Client: The target is the serine-protein kinase RsbW from unclassified Chloroflexota, possibly a single domain of it.

Target sequence: MIEIAFTEMNVAGPYLFPAKCASLEPISELVEQAARLAGLDDQATGAIQLAVEEACDNIIEHAYGPDIEGDIECTFEIVAEGLVVTLHDHGRSFDPRRVSPPDLTSALEQRDVGGLGLHFIRQLTDDFRFAFDPLEGNSLRLLKRRSQNGSLDLQGLELPRSCLT

Starting minibinder: MSEEVRRLLERMKRLMDSGDVSDEELDEILDEFLEIYKTEDLSPDDLLVMMKIYRILRRLIRRLRRR

Consultant: All structures and binding effects here are computed estimates that only experiments could confirm.

Client: In the first trial, do the binder mutations D23→S and L48→I leave affinity intact?

Consultant: Predicted affinity actually increases. On helix 3, I48 keeps target Q43 and A47 but trades G46 and L124 for L50, and binder D45 gains a hydrogen bond to Q43. On helix 2, S23 grazes target L108, where aspartate had no steady contact. Either mutation could be responsible. Both enter the parent sequence, the running best against which each trial is compared.

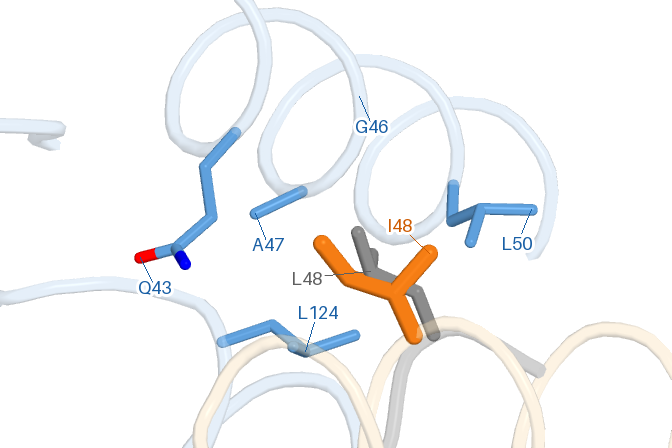
L48→I near target Q43, A47, L50 and L124, with the old side chain gray, the new one orange and target residues blue. Here and below, any dashes link polar atoms that lie close in one sampled model; only those that persist from model to model count as bonds in the text.

Client: Would you expect M16→L and K52→A to destabilise the complex?

Consultant: No, it is likely stabilised. K52 lay against target L50, while A52 only brushes L50, L154, L157 and L159. Helix 1 now engages the target's C-terminal tail: L16 meets P160, which methionine did not, L9 meets L159, and K13 hydrogen-bonds to the L157 backbone. Removing a long, charged side chain may make room for this hydrophobic stretch, though the mutations are not separated. Both join the parent sequence.

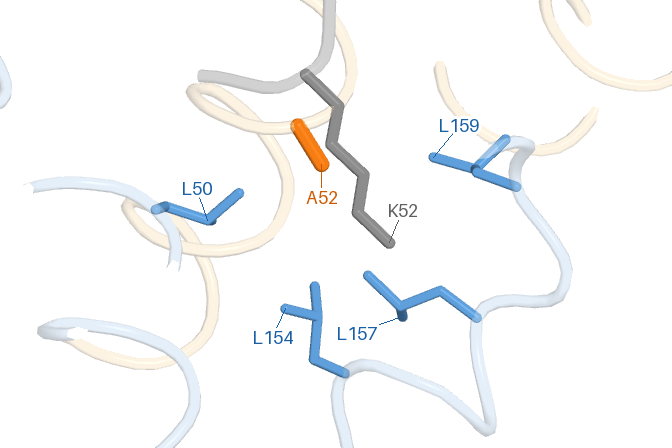
K52→A with target L50, L154, L157 and L159.

Client: What's the likely effect of M50→F with Y54→L?

Consultant: Likely a large loss in binding, so the parent sequence stays. Binder M50 rests on target F120, while Y54 fits against V113, L116, G117 and F120 and hydrogen-bonds to the backbone there. Leucine cannot make those bonds, and a rigid ring at 50 might crowd F120. The variant has no reliable placement, so both explanations are inferences.

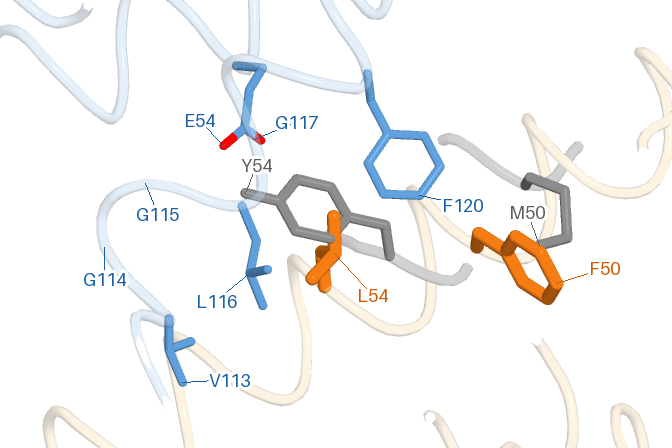
M50→F and Y54→L near target V113, L116, G117 and F120.

Client: In your opinion, do M51→F and Y54→L push affinity up or down?

Consultant: Down sharply, by prediction, and neither is kept. F51 retains methionine's contacts with target L50, E54, F120 and L124 and adds G117. L54 still touches L116 and F120 but loses the hydrogen bonds to the V113 and G117 backbone. Y54→L is common to two large losses, which casts suspicion on it without clearing either phenylalanine.

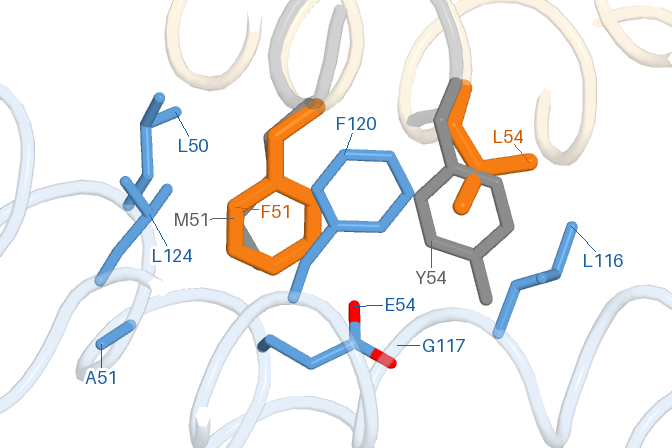
M51→F and Y54→L among target L50, E54, L116, G117, F120 and L124.

Client: Do L47→A and R65→D leave affinity intact?

Consultant: Yes, predicted affinity is about the same. A47 touches target Q123 just as leucine did. D65 gives up arginine's packing and backbone hydrogen bond with target R111, suggesting that this contact at the end of helix 3 is dispensable. With no gain, the parent sequence stands.

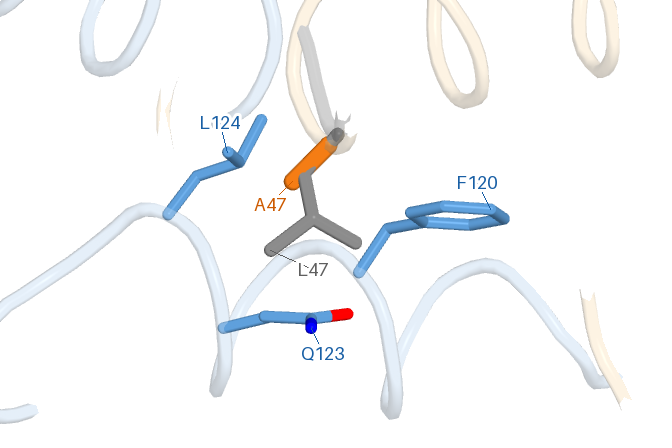
L47→A beside target F120, Q123 and L124.

Client: Would you expect L30→E and F33→Y to destabilise the complex?

Consultant: Yes, it is likely much less stable, so both are dropped. E30 forms a salt bridge with target R111 but gives up leucine's packing on V113. Y33 touches target L108 instead of F120. The binder shifts, and helix 1 loses its tail contacts. Added polarity probably suits this hydrophobic face of helix 2 poorly.

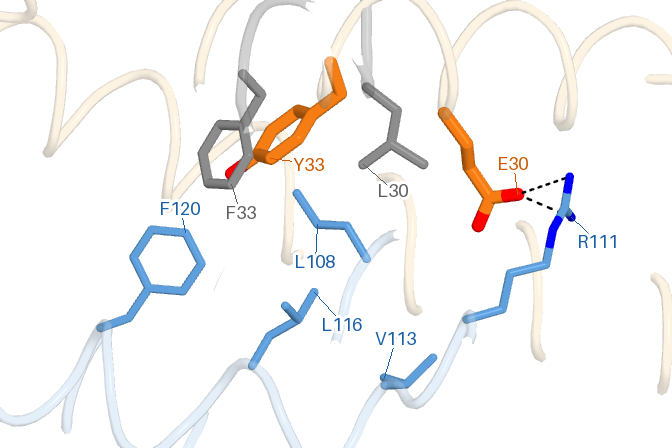
L30→E and F33→Y with target L108, R111, V113, L116 and F120.

Client: What's the likely effect of L34→Q and Y54→E?

Consultant: Likely a large loss in binding, with no trustworthy bound arrangement. Glutamine replaces a leucine that touches target L108. Glutamate puts a negative charge where the tyrosine ring meets target L116 and F120, close to the target's own E54. Burying that charge is plausibly costly, though glutamine may contribute too. Neither is carried forward.

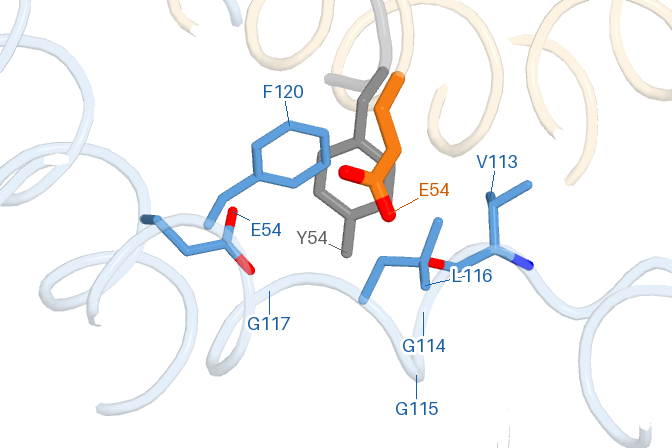
Y54→E laid onto the earlier design's pose, near target E54, V113, L116 and F120.

Client: Would L16→F and R55→L move affinity up or down?

Consultant: Far down, the predictions say, and the parent sequence is retained. Binder R55 forms salt bridges with target E53, E54 and D57. Leucine still touches the two glutamates but cannot offset their charge, and a new bridge from binder R59 to E53 apparently does not compensate. F16 also loses leucine's contact with target P160, so both sites may contribute.

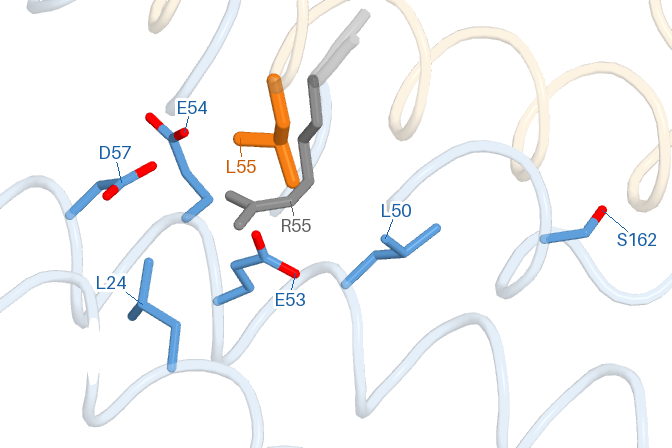
R55→L facing target E53, E54 and D57.

Client: Do L30→Y and P44→M leave affinity intact?

Consultant: Predicted affinity actually rises. P44 only skimmed target Q43 and L124, whereas M44 settles against both. Y30 keeps leucine's contact with target V113 but not R111, and binder D27 moves from R111 to L108. Methionine's longer hydrophobic side chain may fill space at the start of helix 3, but the gain belongs to the pair. Both enter the parent sequence.

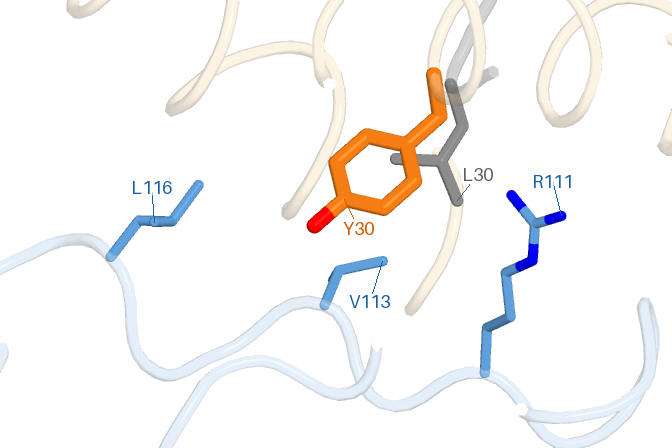
L30→Y near target R111, V113 and L116.

Client: Would you expect L9→M and L47→P to destabilise the complex?

Consultant: Yes, severe destabilisation is likely, and no convincing pose emerges. In the parent sequence, which stays, L9 contacts target L159 and L47 contacts Q123. Since alanine was tolerated at 47, lost bulk is an unlikely cause. Proline lacks a backbone hydrogen-bond donor and may distort helix 3, although an effect of M9 cannot be excluded.

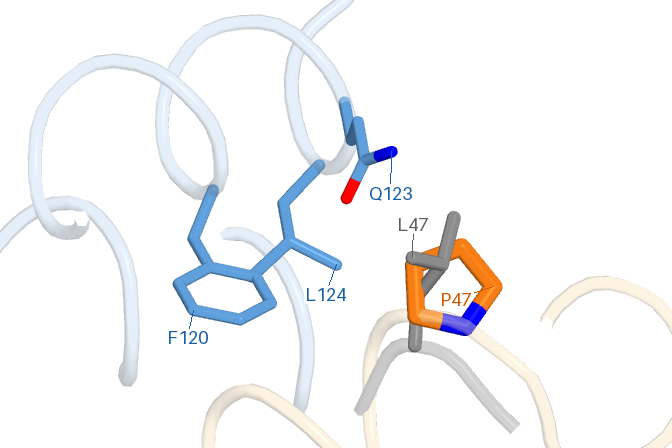
L47→P beside target F120, Q123 and L124.

Client: What's the likely effect of D27→I and Y30→W?

Consultant: Likely no real change in binding. I27 touches target L108 as aspartate did, and W30 adds L108 and R111 to tyrosine's contact with V113. Binder R62 meanwhile loses V113. Extra hydrophobic bulk along this loop seems to bring no net benefit, and neither mutation is adopted.

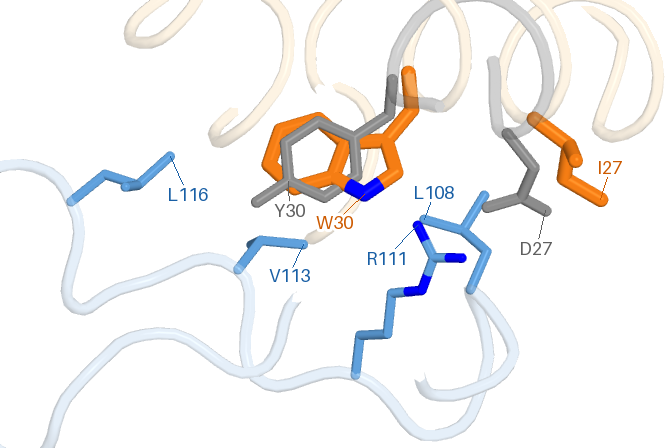
D27→I and Y30→W with target L108, R111, V113 and L116.

Client: What's your view on whether I48→F and V49→A push affinity up or down?

Consultant: Steeply down, as modelled, so both are discarded. F48 keeps target Q43 and A47 and adds G46, L50 and L124, but loses L152. A49 loses valine's contacts with target L152 and L157, and helix 1 lets go of the tail too. The two branched side chains probably help seat the tail's leucines.

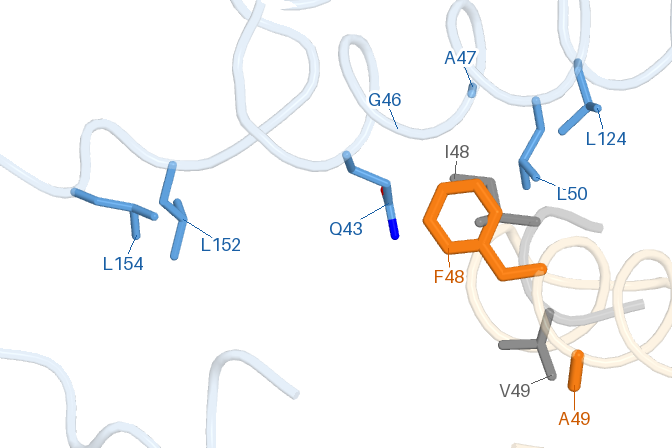
I48→F and V49→A near target Q43, A47, L50, L124 and L152.

Client: Do L34→V and A52→K leave affinity intact?

Consultant: No, predicted affinity drops, and the parent sequence holds. V34 rests on target L104, which leucine only grazed. The restored K52 returns to target L50, while binder L9, K13 and L16 lose the tail. This mirrors the second trial and supports the idea that a small residue at 52 leaves room for the tail, though V34 remains a possible contributor.

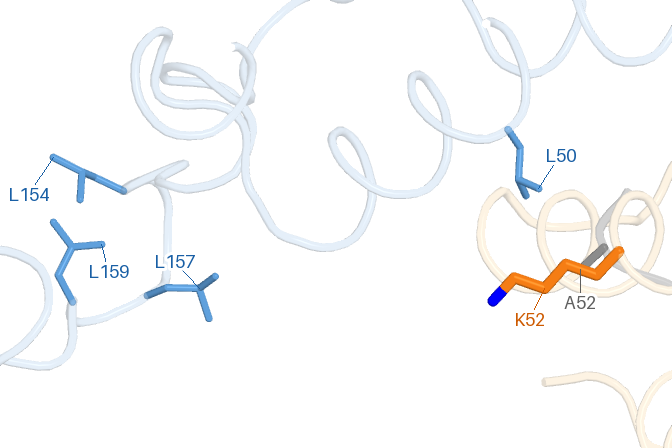
A52→K with target L50, L154, L157 and L159.

Client: Would you expect L47→W and R65→A to destabilise the complex?

Consultant: No, stability likely stays about the same, and neither is taken up. W47 adds target H119 and F120 to leucine's contact with Q123, while binder Y37 switches its hydrogen bond from Q123 to H119. A65 loses arginine's backbone hydrogen bonds to target L108 and R111. Both positions again look permissive, though opposing effects could cancel.

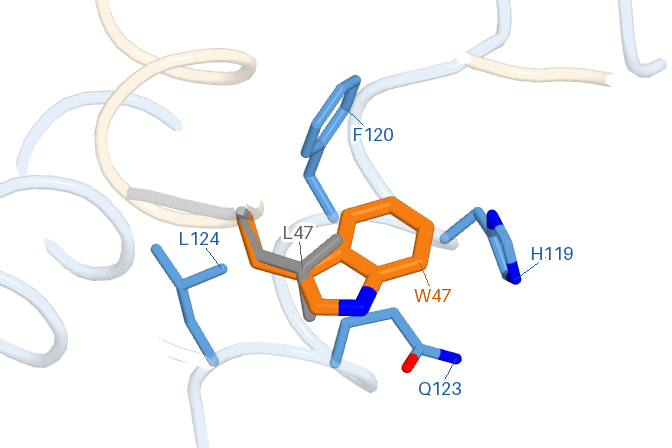
L47→W near target H119, F120, Q123 and L124.

Client: What's the likely effect of Y54→H and I56→A?

Consultant: Likely a loss in binding, so these are not kept. H54 preserves packing on target L116 and F120 and the backbone hydrogen bond to V113, but loses the one to L116. A56 keeps target P160 but loses isoleucine's contact with L159. The loss is milder than in the other trials at 54, perhaps because histidine retains both a ring and a hydrogen-bond donor, though the accompanying mutations differ.

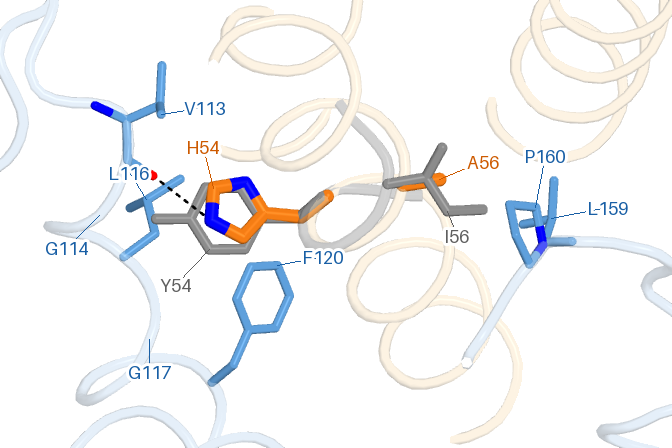
Y54→H and I56→A with target V113, L116, F120, L159 and P160.

Client: Do you think Y30→P and D31→P push affinity up or down?

Consultant: Down by a wide margin, in the predictions, and the parent sequence is unchanged. Y30's contact with target V113 and D31's salt bridge with R111 both vanish, as do the helix 1 contacts with the tail. Consecutive prolines probably disrupt helix 2, which could explain such distant effects.

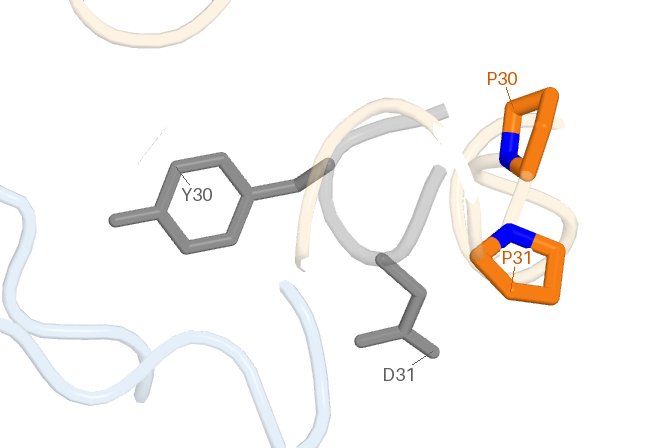
Y30→P and D31→P, with the old binder laid onto the new pose and no target residue close enough to draw.

Client: Which design comes out best overall?

Consultant: The one from the ninth trial, carrying M16→L, D23→S, L30→Y, P44→M, L48→I and K52→A. Its modelled interface is confident, and it is predicted to bind far better than the start.

Final sequence: MSEEVRRLLERMKRLLDSGDVSSEELDEIYDEFLEIYKTEDLSMDDLIVMMAIYRILRRLIRRLRRR

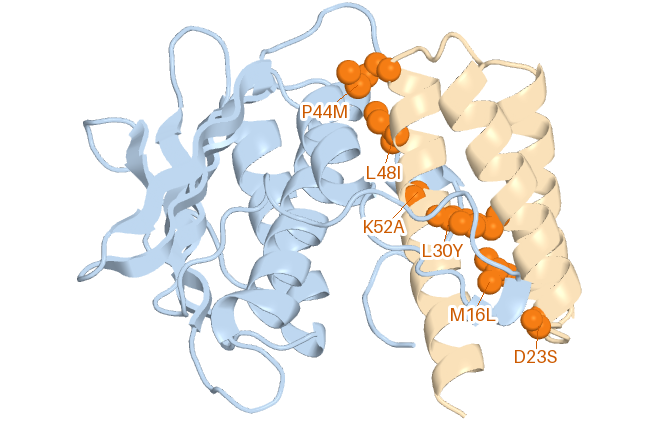
The final complex, with the target pale blue, the binder pale orange and side chains that differ from the start as orange spheres.

Client: What does this target want from a binder?

Consultant: With the caveat that every mutation came paired, the predictions favor three features. One is a hydrophobic centre, with binder F33, Y37, M50, M51 and Y54 around target F120. Tyrosine appears best at 54, where it combines a ring with hydrogen bonds to the target backbone. Another is positive charge, with binder R55 and R58 facing the acidic patch of target E53, E54 and D57.

The third is a seat for the target's tail, from L152 to P160: aliphatic side chains at binder 9, 16, 48, 49 and 56, a backbone hydrogen bond from K13, and a small residue at 52. At the edges, the predictions favor methionine at 44 together with tyrosine at 30, while 27, 47 and 65 appear more forgiving.

They argue against prolines within the helices, added polarity on the hydrophobic face of helix 2, replacing Y54 or R55, and bulky side chains where the tail settles.